Nanobody substitutions against a bacterial putative acetyltransferase

The target is a putative acetyltransferase from bacteria: MTAPQTSPYTIRRAVPADAPTLVEFNRALARETERIELDPGRIVPGVAAVLQDEQRGRYFVACLGEEIVGQVMHTWEWSDWRNGHIWWLQSVYIAPEHRGRGIFRQLWDHLCELAAAEPDVVGLRLYVEHGNHAAQATYRRLGMDEAGYVVMERLFCPSPAPLPNGLP

The starting nanobody, numbered sequentially rather than by an antibody scheme: QLQLVESGGGLVQAGGSLRLSCTASGSTGLAGWFRQGPGKEREFVAYIDPAAIITYYADSVKGRFTISRDNAKNTLYLQMNSLKSEDTAVYYCAAYEPSDFENMVWGKGTRVTVSS

Predicted structure:
Amino acid sequence: MTAPQTSPYTIRRAVPADAPTLVEFNRALARETERIELDPGRIVPGVAAVLQDEQRGRYFVACLGEEIVGQVMHTWEWSDWRNGHIWWLQSVYIAPEHRGRGIFRQLWDHLCELAAAEPDVVGLRLYVEHGNHAAQATYRRLGMDEAGYVVMERLFCPSPAPLPNGLP
Amino acid sequence: QLQLVESGGGLVQAGGSLRLSCTASGSTGLAGWFRQGPGKEREFVAYIDPAAIITYYADSVKGRFTISRDNAKNTLYLQMNSLKSEDTAVYYCAAYEPSDFENMVWGKGTRVTVSS
Repeated sequence: MTAPQTSPYTIRRAVPADAPTLVEFNRALARETERIELDPGRIVPGVAAVLQDEQRGRYFVACLGEEIVGQVMHTWEWSDWRNGHIWWLQSVYIAPEHRGRGIFRQLWDHLCELAAAEPDVVGLRLYVEHGNHAAQATYRRLGMDEAGYVVMERLFCPSPAPLPNGLP
Repeated sequence: QLQLVESGGGLVQAGGSLRLSCTASGSTGLAGWFRQGPGKEREFVAYIDPAAIITYYADSVKGRFTISRDNAKNTLYLQMNSLKSEDTAVYYCAAYEPSDFENMVWGKGTRVTVSS
């Protein structure tokens, strides 16, 4: 895959050496979007497990030279109704000083090119918070539609620790 | 059954150093150290990968503690420098078996007390 002629950023598959950066990006993402602190005792082996076995998912990174400045992960869902895979985009993070420069669009385009090359990929999905209207508008401009489902969950593990009381 | 035994704990003055060791009964995968201070929950300290190339540290110990391993001896180390009273805890060695990220094995712990 080639970057646009004017973009200084490159996109690549993450490698095990990237794990510390991926962990810190996920911790930063959780602080910004969920107001929680991810436990390193859980997120470090979690990232390592994905990097070891792509059946769990795949990380891609955006780089400026050798510096990683953004990431996305996707996981897999088999759709028996469609006889194919749906890729779930997760853990999207762009370093604050690099935002507004088209990096998410490059990561998105890269995943779309990979998906188009795979005969059994029938779609892409993501989660977006109900109140995040800006992100929802962005995804609609990328050609996504609201799927019409509510996500319900019952977790069997402890919730991550919230940030101190009273912080925005 | 993988077993882990810590050693090297003790009493040390603030600003001092200590080196902890953890001997495993066999090969380990991702391995690390955790600690539990008085009245606190067990918290992450450091991880090291099987090849001893990739390390990760808790923010509170970064720059002061160094994790290492000697795979020929099945031994994990934690070098603790510039110790503070806040580092007083029982330190636990923890490891996954090779290529396993689901079943963590724990040692019984070694006590570190940092006097002011």

Every structure here, and every verdict on how a change affects binding, comes from calculation rather than measurement.

1. Q: What happens when the nanobody takes Y96P and S99I together? A: Binding is predicted to weaken greatly, so the starting design remains the incumbent. Binder Y96 rests on target P45, while S99 only grazes target Q52; the variant cannot be placed reliably. Proline removes an aromatic ring and constrains the backbone, a plausible cause, though the substitutions are not tested separately.

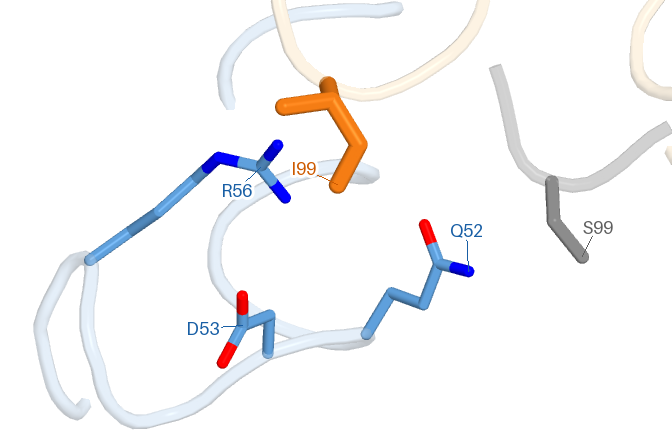
S99I near target Q52, D53 and R56, overlaid on the incumbent's pose, with the old side chain gray, the new one orange and target residues blue. Each close-up shows one of several predicted models, with close polar atoms joined by dashes; only those that persist from model to model count as bonds in the text.

2. Q: How do Y47H and Y56G fare? A: The pair is expected to hurt and is dropped. Binder Y47 hydrogen-bonds to the backbone of target G41 and lies against G41, V44 and P45. Binder Y56 covers target P20, V23, E24 and V44, with hydrogen bonds to E24 and R27. No dependable pose emerges afterward, perhaps because histidine has a shorter reach and glycine offers no side chain.

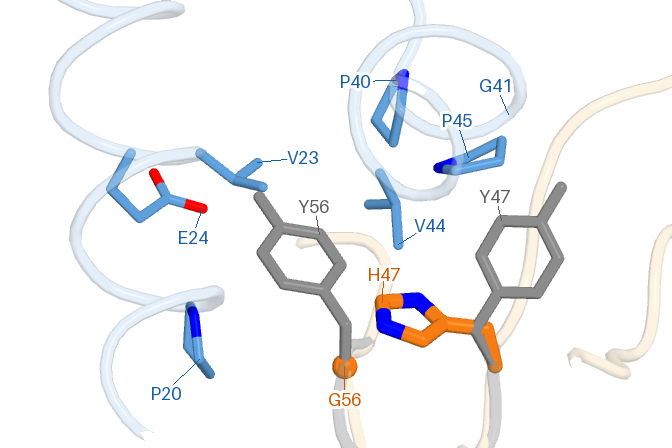
Y47H and Y56G, overlaid on the incumbent's pose, with target P20, V23, E24, G41, V44 and P45.

3. Q: What about I53T with S99G? A: The calculation favors this design, which becomes the incumbent. Binder position 53 has no stable target contact before or after, and position 99 still only brushes target Q52. The contacts do not explain the gain.

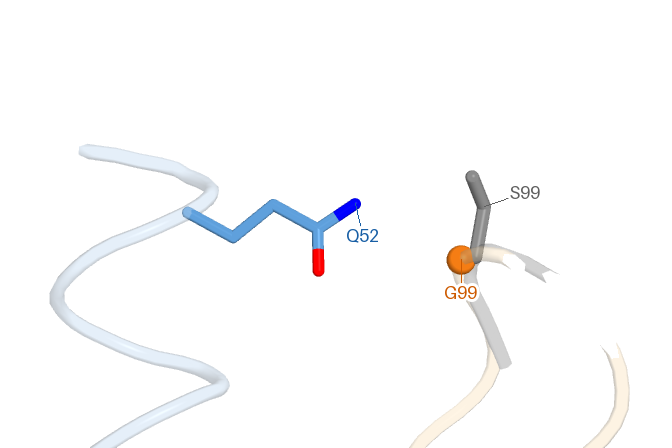
S99G beside target Q52.

4. Q: What does L30I do? A: It is predicted to impair binding, so leucine stays. Binder L30 sits against target V44 and P45, whereas isoleucine merely skims P45 and A48. Binder Y56 also loses target P20, and binder F101 loses target P45. Branching closer to the backbone seems to fit this helical surface less well, despite the identical size.

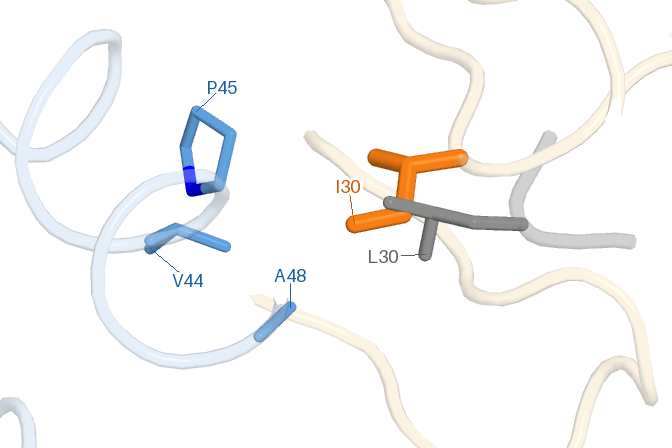
L30I with target V44, P45 and A48.

5. Q: Suppose A52G, Y96L and F101I come together? A: They are strongly disfavored by the calculation, and none is kept. Binder A52 has no lasting contact, but Y96 meets target P45, and F101 spans target P45, A48, A49 and Q52. The variant has no trustworthy pose. Replacing flat rings with branched chains may spoil that packing, though no single substitution can be blamed.

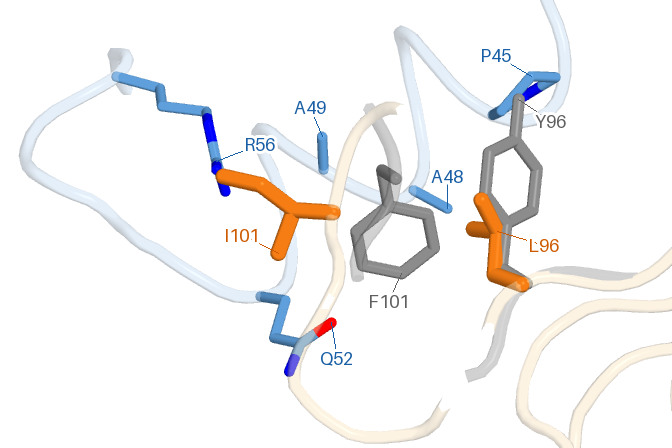
F101I and Y96L, overlaid on the incumbent's pose, with target P45, A48, A49, Q52 and R56.

6. Q: How does Y56I with Y96M compare? A: It is expected to hurt badly, and the incumbent stands. There, binder Y56 lies against target P20, V23 and V44, and binder Y96 against target P45; the variant's placement is uncertain. Both replacements are hydrophobic, which suggests that shape matters too at one or both sites.

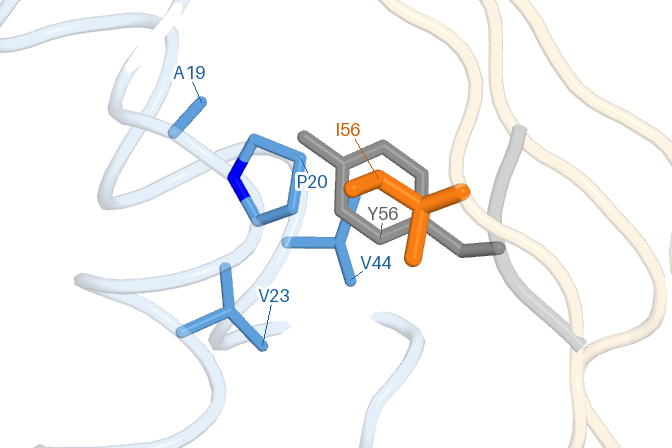
Y56I with target A19, P20, V23 and V44.

7. Q: What follows from P50A, F101Y and M104Q? A: Binding is predicted to improve, and all three enter the incumbent. Binder positions 50 and 104 have no persistent target contact in either form. Y101 keeps an aromatic ring over target P45, A48, A49 and Q52, just as phenylalanine does. These unchanged contacts do not reveal which substitution helps.

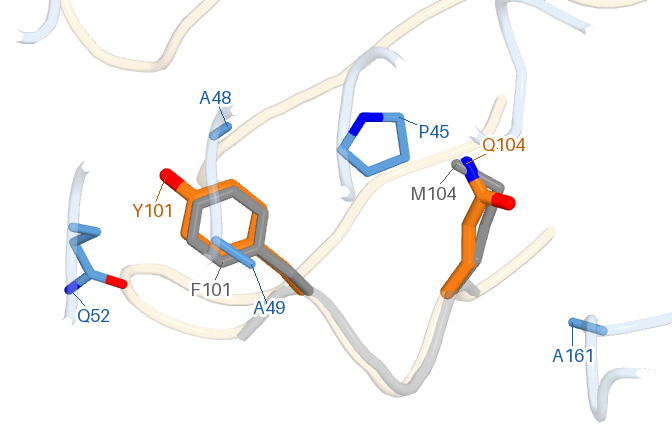
F101Y and M104Q, with the old binder overlaid on the new pose, near target P45, A48, A49, Q52 and A161.

8. Q: What is the effect of G99Q? A: Predicted binding is essentially unchanged, and glycine stays. Glutamine forms a hydrogen bond with target Q52, which glycine scarcely reaches. The new bond may do little more than replace those that both amides would make with water.

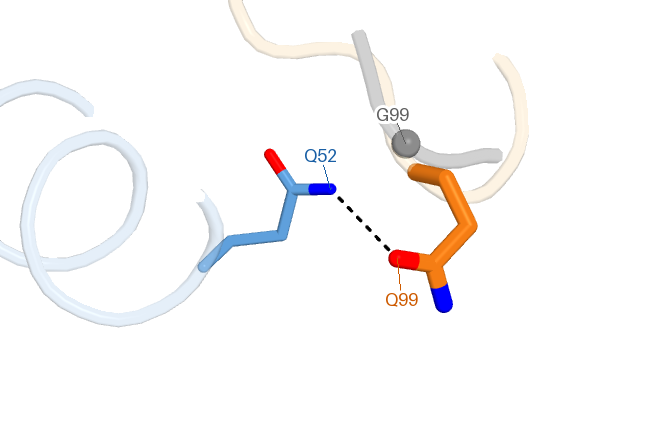
G99Q beside target Q52.

9. Q: And Y101N? A: This substitution is predicted to weaken binding sharply and is discarded. Asparagine hydrogen-bonds to the backbone of target P45 and touches A49, but gives up the tyrosine's packing against P45, A48 and Q52. The bond apparently cannot replace a broad ring laid across small, nonpolar side chains.

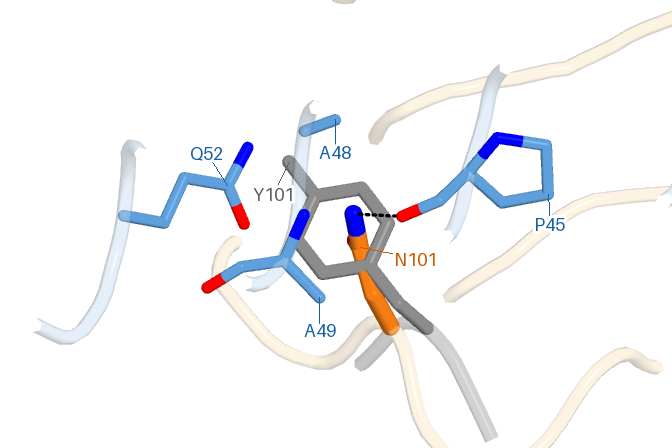
Y101N with target P45, A48, A49 and Q52.

10. Q: Where do I54F, Y101I and Q104M lead? A: Together they are expected to hurt, leaving the incumbent in place. The pose shifts, and binder position 54 extends its reach from target P20 to A19 and V44 as well. Binder T53 gains target P16 and A17, and Y56 gains a hydrogen bond to target E24. However, binder I101 keeps only target P45 and A49, L30 loses target V44, and E102 loses its salt bridge to target R56. Position 104 still makes no stable contact. The losses seem to outweigh the gains.

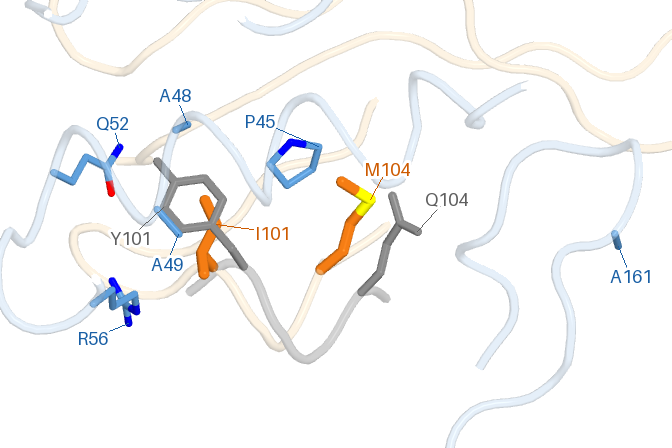
Y101I and Q104M with target P45, A48, A49, Q52, R56 and A161.

11. Q: How does Q104Y fare? A: The calculation disfavors it heavily, so glutamine remains. Glutamine has no regular partner on the target, whereas tyrosine hydrogen-bonds to the backbone of target P162, and binder F34 picks up target L163. Added contacts alone do not explain the drop, although holding the target's C-terminal tail in place might carry a cost.

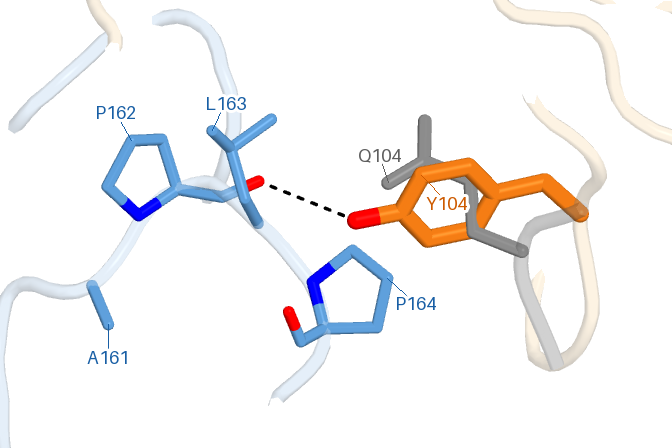
Q104Y with target A161, P162, L163 and P164.

12. Q: What does Y101Q do? A: It is predicted to impair binding severely, and tyrosine is retained. Glutamine still reaches target A49 and Q52 but lets go of P45 and A48. As with asparagine, a polar amide appears to be a poor cover for this largely nonpolar patch.

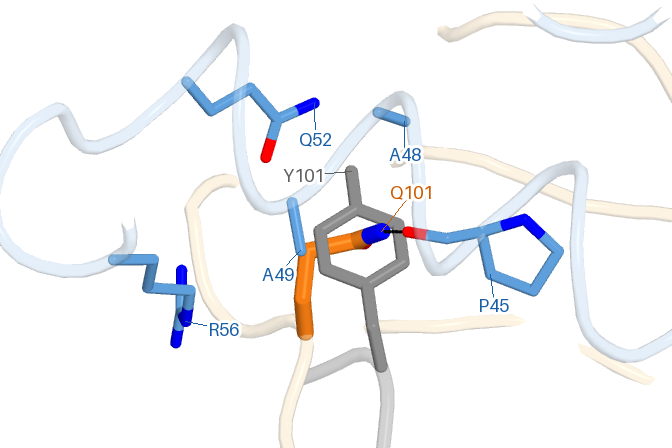
Y101Q with target P45, A48, A49, Q52 and R56.

13. Q: What about I54F alone? A: It is predicted to strengthen binding and joins the incumbent. Isoleucine meets only target P20, while the larger ring reaches A19, P20 and V44, probably filling space between the helices. As the pose shifts, binder T53 settles onto target P16 and A17, and Y56 gains a hydrogen bond to target E24. The salt bridge from binder E102 to target R56 is lost. In hindsight, design 10 probably suffers from Y101I, Q104M or both.

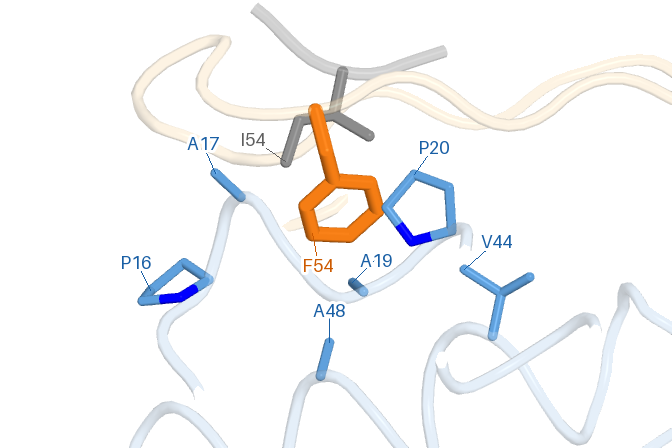
I54F with target P16, A17, A19, P20, V44 and A48.

14. Q: How does T53V compare? A: It is expected neither to help nor to hurt appreciably, so threonine stays. Both side chains lie against target P16 and A17. They have similar branched shapes, suggesting that the hydroxyl contributes little here.

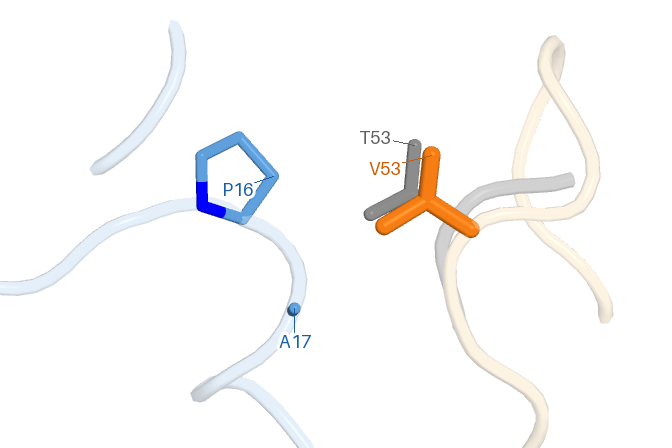
T53V with target P16 and A17.

15. Q: What comes of Y56I with Y101L? A: Binding is predicted to weaken greatly, and the incumbent holds. Binder I56 keeps target P20, V23 and V44, but loses packing with E24 and P40 and the hydrogen bonds to E24 and R27. Binder L101 keeps target A48 and A49 but loses P45 and Q52, and binder F54 parts from target V44. Shorter side chains without hydroxyls plausibly explain the loss, though each one's share is unknown.

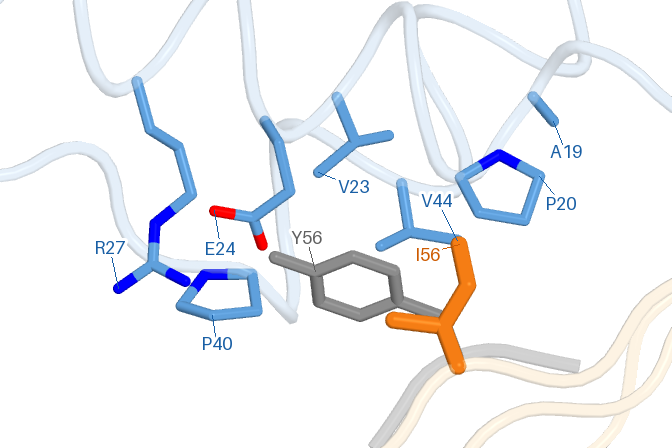
Y56I with target A19, P20, V23, E24, R27, P40 and V44.

The best overall is design 13, carrying P50A, I53T, I54F, S99G, F101Y and M104Q, and predicted to bind far better than the start: QLQLVESGGGLVQAGGSLRLSCTASGSTGLAGWFRQGPGKEREFVAYIDAAATFTYYADSVKGRFTISRDNAKNTLYLQMNSLKSEDTAVYYCAAYEPGDYENQVWGKGTRVTVSS

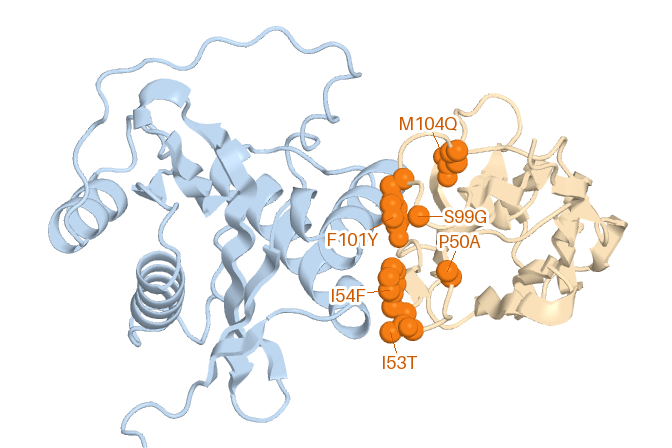
The whole final complex, with the target pale blue, the binder pale orange and side chains that differ from the start as orange spheres.

What, then, does this target want? The predictions favor aromatic side chains over its helical prolines, alanines and valines. The clearest cases are binder F54 on target A19, P20 and V44, and binder Y101 across target P45, A48, A49 and Q52. Binder Y47 and Y56 combine packing with hydrogen bonds, and Y96 covers target P45, although the evidence for keeping these tyrosines comes only from combined substitutions. Leucine is favored over isoleucine at binder position 30, while threonine or valine serves at 53 and glycine or glutamine at 99. Binder F34 and F44 on target G41, and the salt bridges from binder D59 and K62 to target R27 and E24 respectively, remain untested.

The calculations argue against amides at binder position 101, tyrosine at 104, and combinations that trade interface rings for smaller or aliphatic side chains. An extra hydrogen bond alone is no reason to expect stronger binding, particularly when it costs packing.